Stepwise replacements in a minibinder against a DUF4254 domain

The target is a DUF4254 domain-containing protein from Mycobacteriales.

Target sequence: MSSELLWEAALSDHNQVLTEYLSYEMDPELVLLYPGVTDVTVPTAAAFHDAATRASALRTETGPADADHADSYHRAVTELTRRWRECEEYGRRLGHSHLPSEDAATLDKTVKLIRHARAAQTEFERASYLDRAQALISAFLTHSALRVSPAARRQLESLATVPALAGPPTRDRVP

Starting binder sequence: MNELEKFMSKFSHIFNEEELEMAEVLTELFVRYPGAGKSFLKDMLPNVSDENIDAFYEGMKEYRKEVRR

Backbone model:
């Protein structure tokens, strides 16, 4: 495989890993279910971030300097991909088990409420589920020392600040 | 306003609401991994013009120097 093909394949794989990782910072359900994926105090997340640093150091906008550079970048991205799969798998198995049991239960209930809201048939039902989810997240954030990335924490804080329904949803109601 | 919010306000006019949220997360990712590169930005912000992606990328490089990790 030519150095150019090797480099382009590595770029594609690198971008894919980062895209998958970002879902654990941006998708509210994944943030609530799997905070250990973005928590660098978790060993598999630390290993992923180390591999990401090494791959980042080899990546350029101008392509490989030579065949050895392309080979080194490809190997770094291969290792990054392996570390990402380990980080995701462990983070999903870990769930909330590193949190106090009361905090874990609160997050589990919040996820269920969000899932009910997504499946709701009416705006009133959806808003009711989200209002309860918001209350649980707000209480959790007041008392818990969550160990996630700053972006993941902001996602949780955004969920806690979504306004409760001020009144029933309207579809043409008189003011 | 924290330093990230100040930085993002310089570019808020080139992003819609969803793009601004993504761009903020991409900035934090870039501080950690500056080699993520312009192609990744284009993949994640496909409706933003190349000119605006280039301006944002240069801004992120400056921001990273200021916040240093």
């Amino acid at each position: 495989m030519s150095s150019e093909l090797l480099w382009e394949a590595a770029l594609s794989d690198h971008n894919q890993v980062l895209t998958e990782y970002l879902s654990y910072e941006m998708d509210p359900e994944l943030v609530l279910l799997y905070p250990g994926v973005t928590d660098v105090t978790v060993p598999t997340a630390a290993a992923f971030h180390d591999a990401a640093t090494r791959a980042s150091a080899l990546r350029t906008e101008t392509g490989p300097a030579d065949a050895d550079h392309a080979d080194s970048y490809h190997r770094a991205v291969t290792e990054l991909t392996r570390r990402w799969r380990e980080c995701e798998e462990y983070g999903r198995r870990l769930g909330h088990s590193h949190l106090p049991s009361e905090d874990a239960a609160t997050l589990d209930k919040t996820v269920k409420l969000i899932r009910h809201a997504r499946a709701a048939q009416t705006e009133f039902e959806r808003a009711s589920y989200l209002d309860r989810a918001q209350a649980l997240i707000s209480a959790f954030l007041t008392h818990s020392a969550l160990r996630v990335s700053p972006a993941a924490r902001r996602q949780l804080e955004s969920l806690a600040t979504v306004p409760a329904l001020a009144g029933p949803p309207t579809r043409d109601r008189v003011p | 306003m924290n330093e990230l919010e100040k930085f993002m306000s310089k570019f808020s006019h080139i992003f819609n609401e969803e793009e601004l949220e993504m761009a903020e997360v991409l900035t934090e990712l870039f501080v950690r991994y500056p080699g993520a590169g312009k192609s990744f930005l284009k993949d994640m912000l496909p409706n933003v013009s190349d000119e605006n992606i280039d301006a944002f990328y240069e801004g992120m490089k400056e921001y990273r120097k200021e916040v240093r990790r």

All structures and binding outcomes described here were computed, and none was measured.

1. With L29I, predicted affinity fell steeply relative to the starting design, which remained the template (the best design so far). L29, in the binder's second helix, had rested against target L22, and the variant could not be placed confidently on the target. Isoleucine is just as hydrophobic but branches next to the backbone, so shape probably mattered here.

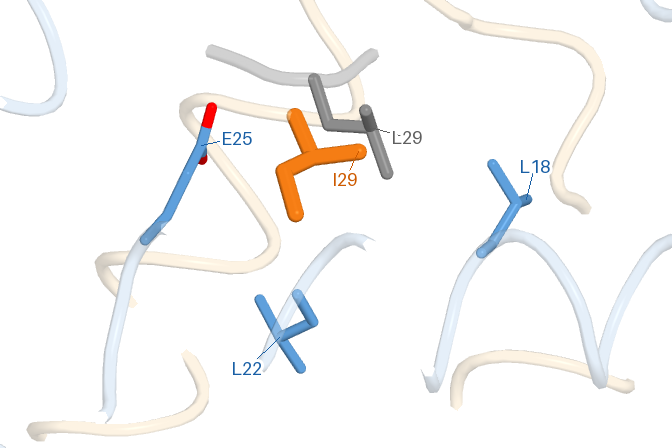
L29I is shown near target L18, L22 and E25, with the old side chain gray, the new one orange and target residues blue. Here and below, any dashes link polar atoms that lie close in one sampled model; the discussion ignores those that don't recur across predictions.

2. For S39D and F40H together, the computed binding outlook was much poorer, and both were dropped. In the binder's third helix, S39 had hydrogen-bonded to target N15 and R59, while F40 lay across target N15, L18, T19 and L22. No reliable complex emerged. A smaller, more polar ring may have suited that partly hydrophobic patch badly, though the aspartate could also have been responsible.

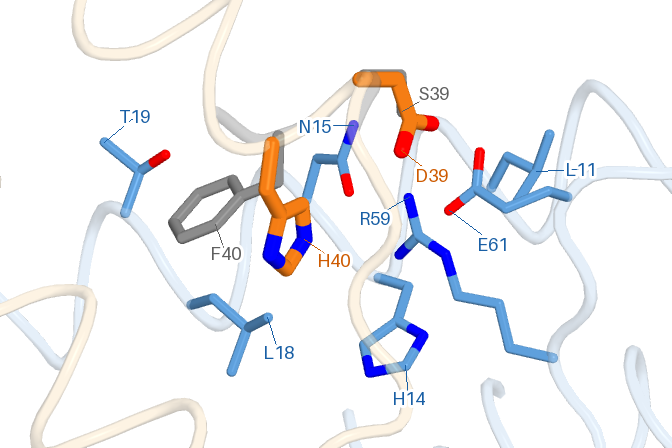
S39D and F40H are shown near target N15, L18, T19 and R59, with the variant laid onto the earlier design's pose.

3. Swapping in V25L gave a far weaker predicted binder, so the template stood. V25, in the second helix, had fitted against target M26 and A151. With leucine the binding mode became uncertain, suggesting too little room for a longer side chain.

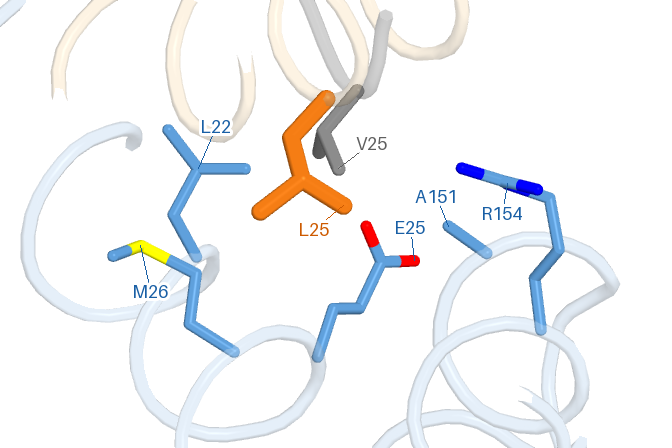
V25L is shown with target L22, E25, M26, A151 and R154.

4. A36G was a predicted improvement and became the template. This residue, in the loop between the second and third helices, kept its backbone hydrogen bond to target R59, and binder K38 newly packed against target E61. Glycine allows backbone angles that alanine disfavors, which may have let the loop settle more comfortably.

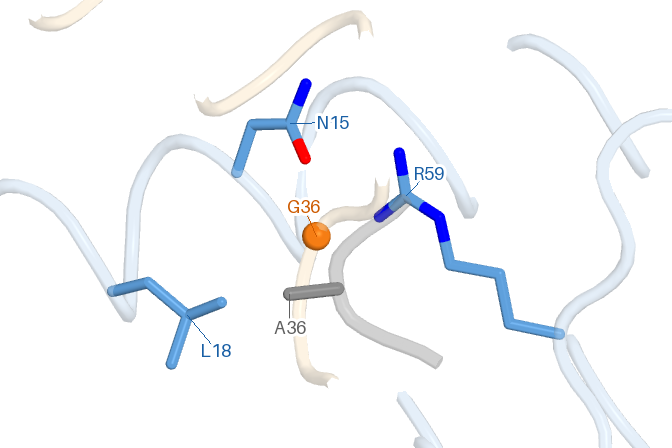
A36G is shown with target N15, L18 and R59.

5. After V25G and Y33W, modelled binding improved, and both were carried forward. In the same loop, Y33 had contacted target H49 and A52. The larger tryptophan kept those, also reached target L18, Y21, T53 and S56, and hydrogen-bonded to T53, as suits a broad ring carrying an NH donor. G25 only grazed target L22 and M26. Binder L29 picked up target L18, while binder K38 lost its hold on target E61. The tryptophan's reach is an attractive explanation, but neither replacement was tested alone.

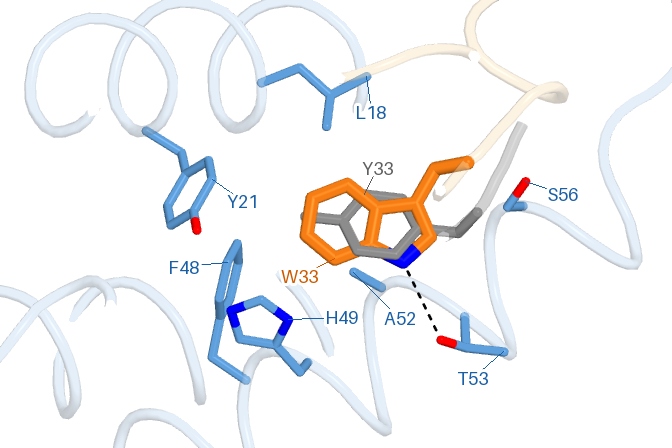
Y33W is shown with target L18, Y21, F48, H49, A52, T53 and S56.

6. E28V with G36D brought a large predicted loss, and neither was kept. E28, in the second helix, had packed against target A151 and R154 and formed a salt bridge with the arginine, whereas valine made no lasting contact. D36 retained the backbone bond to target R59 and touched target T60 and E61, but placed its negative charge beside that glutamate. Binder G35 also lost its bond to target R59, and binder L29 left target L18. Both charge repulsion and the lost contacts plausibly contributed.

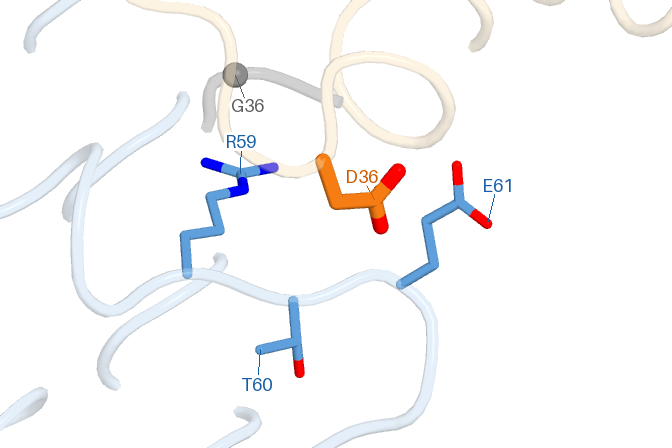
G36D is shown near target R59, T60 and E61, with the old binder laid onto the new pose.

7. With W33I and F40R, predicted affinity dropped sharply, leaving the template unchanged. Both aromatic residues had touched target L18, and without them no convincing pose was found. Isoleucine lacks the indole's breadth and hydrogen-bond donor, while arginine would bring a charge to the uncharged patch of target N15, L18 and T19. Either could have been enough.

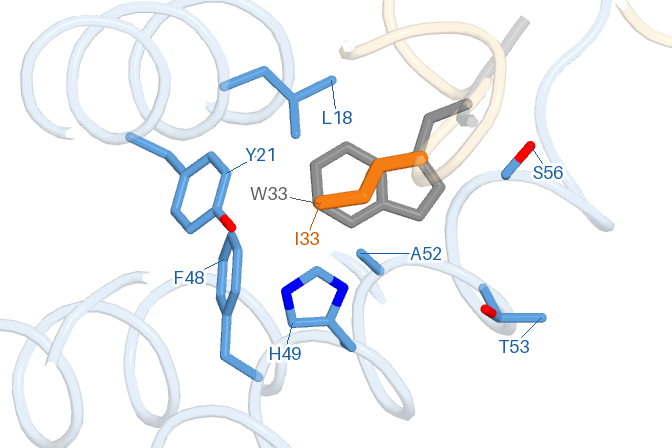
W33I is shown with target L18, Y21, F48, H49, A52, T53 and S56.

8. The computed outlook for W33Y with G36E was strongly negative, and the pair was discarded. The tryptophan's wide footprint and the glycine's bond to target R59 gave way to an unresolved interface. Tyrosine had served at position 33 earlier, albeit alongside V25, so suspicion fell partly on another acid near target E61. Without a dependable structure, that remained a guess.

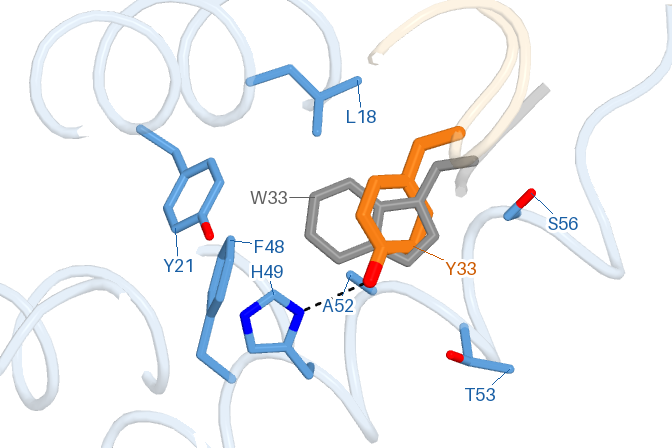
W33Y is shown with target L18, Y21, F48, H49, A52, T53 and S56.

9. Introducing F40E and Y57G left a much weaker predicted binder, and the template was retained. E40 merely brushed target N15, L18 and R59, where phenylalanine had packed firmly on N15, L18 and T19. Y57, in the fourth helix, had lain against target E61 and hydrogen-bonded to it, and glycine offered nothing in exchange. Binder G35 and G36 both lost their backbone bonds to target R59, suggesting that the rings had helped position the loop.

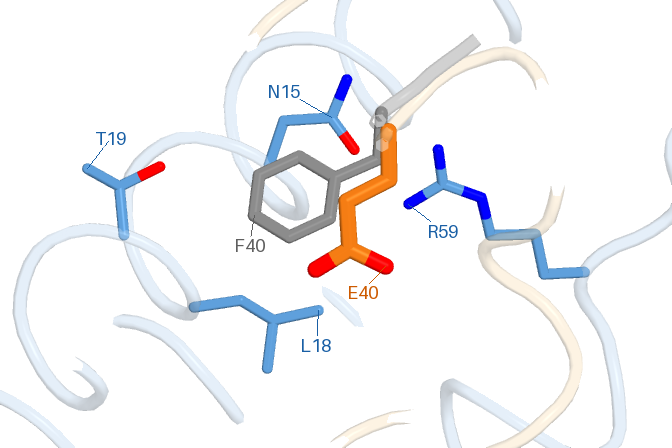
F40E is shown with target N15, L18, T19 and R59.

10. E28Y with M44H was a predicted advance and became the new template. Tyrosine gave up the salt bridge to target R154 but still packed against R154 and A151, and extended to target P150. Aromatic faces sit well against proline and arginine. In the third helix, H44 kept methionine's contact with target T19 and added a hydrogen bond to it, although binder D43 lost its bond to target N15. The gain could not be apportioned between the two.

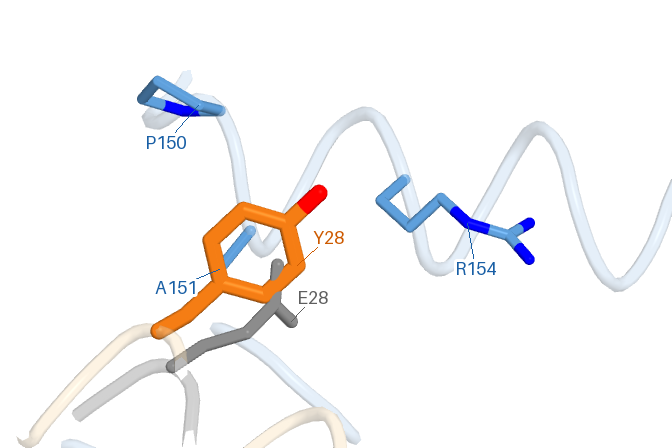
E28Y is shown with target P150, A151 and R154.

11. After E24Q and F40Y, modelled binding remained comparable, and neither was adopted. E24, in the second helix, had formed a salt bridge with target R154, which the neutral glutamine scarcely reached. Y40 stayed on target N15 and exchanged packing on target L18 for hydrogen bonds to T19, including its backbone. Binder Y28 slipped off target P150. Gains and losses may have cancelled, or each may have been small.

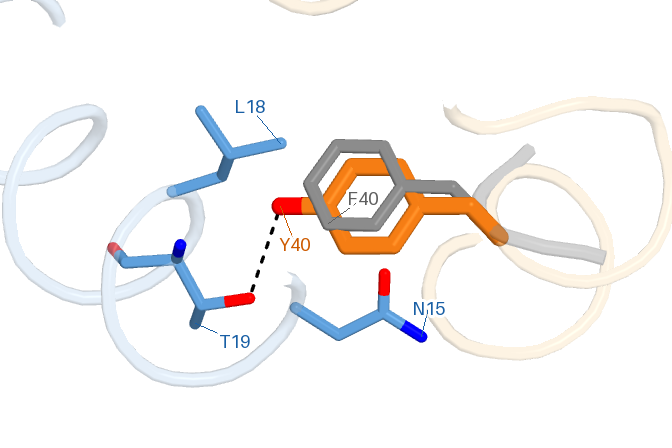
F40Y is shown with target N15, L18 and T19.

12. M22Y with F40Q caused a large predicted loss and was set aside. Binder M22, in the second helix, had packed against target M26, but tyrosine found no stable partner. Q40 touched target N15 and hydrogen-bonded to T19, while losing L18. New contacts from binder L26 to target L22 and binder S39 to target N15 did not compensate. Since Y40 had also left L18 without an overall penalty, the missing ring or the lost methionine contact seemed likelier causes.

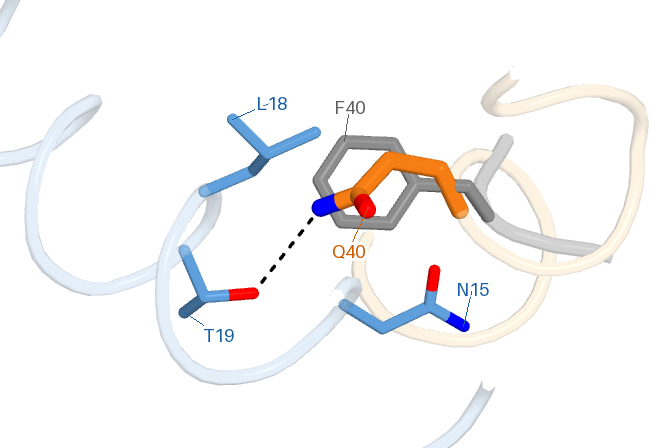
F40Q is shown with target N15, L18 and T19.

13. With L29Y, predicted affinity fell far below that of the template, which was kept. Leucine had by then been packing on target Y21. Tyrosine went to target L18 instead, and binder W33 lost both L18 and F48 of the target. The larger ring probably crowded the tryptophan, and together with step 1 this pointed to a site selective for leucine's shape.

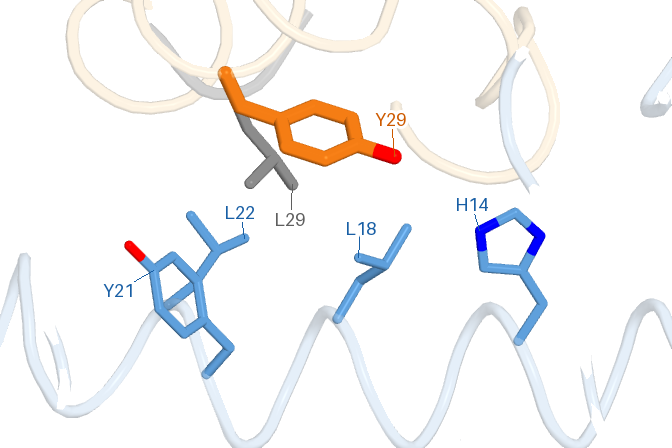
L29Y is shown with target H14, L18, Y21 and L22.

14. For S9A, the computed binding outlook was neutral, and the template stayed. Neither serine nor alanine at this position in the first helix made a persistent target contact, consistent with a site away from the interface.

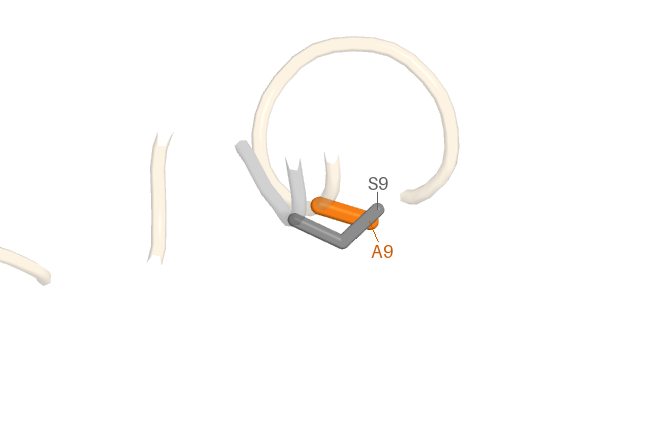
S9A is shown, with no target residue close enough to be drawn.

15. With G37S and K38E, the variant was predicted to bind much like the template, and neither was carried forward. Loop residue G37 and K38, at the start of the third helix, had only skimmed target E61. Serine lightly touched target R59, and the glutamate had no regular partner. Even a charge reversal was tolerated, presumably because this side chain was so little engaged.

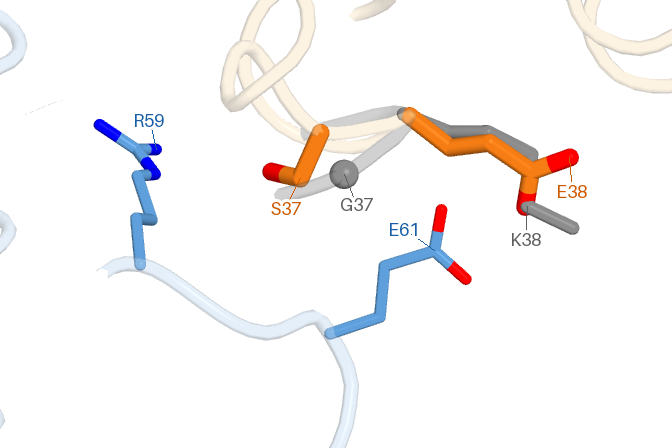
G37S and K38E are shown with target R59 and E61.

The best design was the template from step 10, carrying V25G, E28Y, Y33W, A36G and M44H. It was predicted to bind far better than the starting design, with a confidently modelled interface.

Final binder sequence: MNELEKFMSKFSHIFNEEELEMAEGLTYLFVRWPGGGKSFLKDHLPNVSDENIDAFYEGMKEYRKEVRR

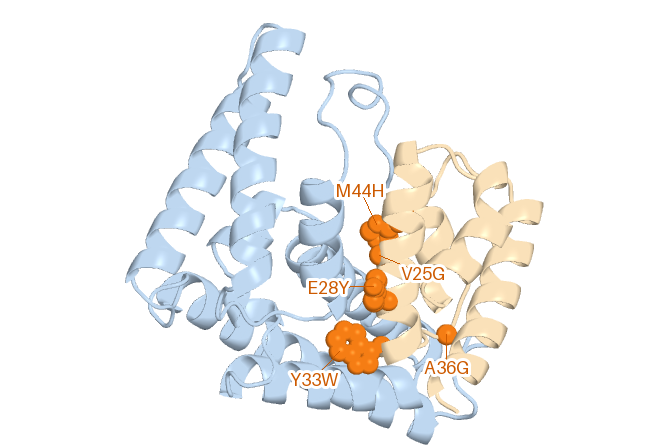
The final complex is shown with the target pale blue, the binder pale orange and side chains that differ from the start as orange spheres.

For this target, the predictions favor tryptophan at binder position 33, spanning target L18, Y21, F48, H49, A52, T53 and S56, with L29 beside it on target Y21. They favor a phenyl-type ring at 40 over target N15 and L18, tyrosine at 28 against target P150, A151 and R154, and a side chain such as histidine at 44 that both packs on and hydrogen-bonds to target T19. Small residues suit 25 and 36. The remaining contacts came from binder M22 on target M26, binder E24 on target R154, binder R32 on target Y21 and E25, and binder Y57 on target E61, though none was tested alone.

The clearest things to avoid are isoleucine or tyrosine at 29 and leucine at 25, each a large predicted loss by itself. Acids at 36, smaller residues at 33, and histidine, glutamine or charged residues at 40 also accompanied large predicted losses, but always with a second replacement, so those warnings are less certain.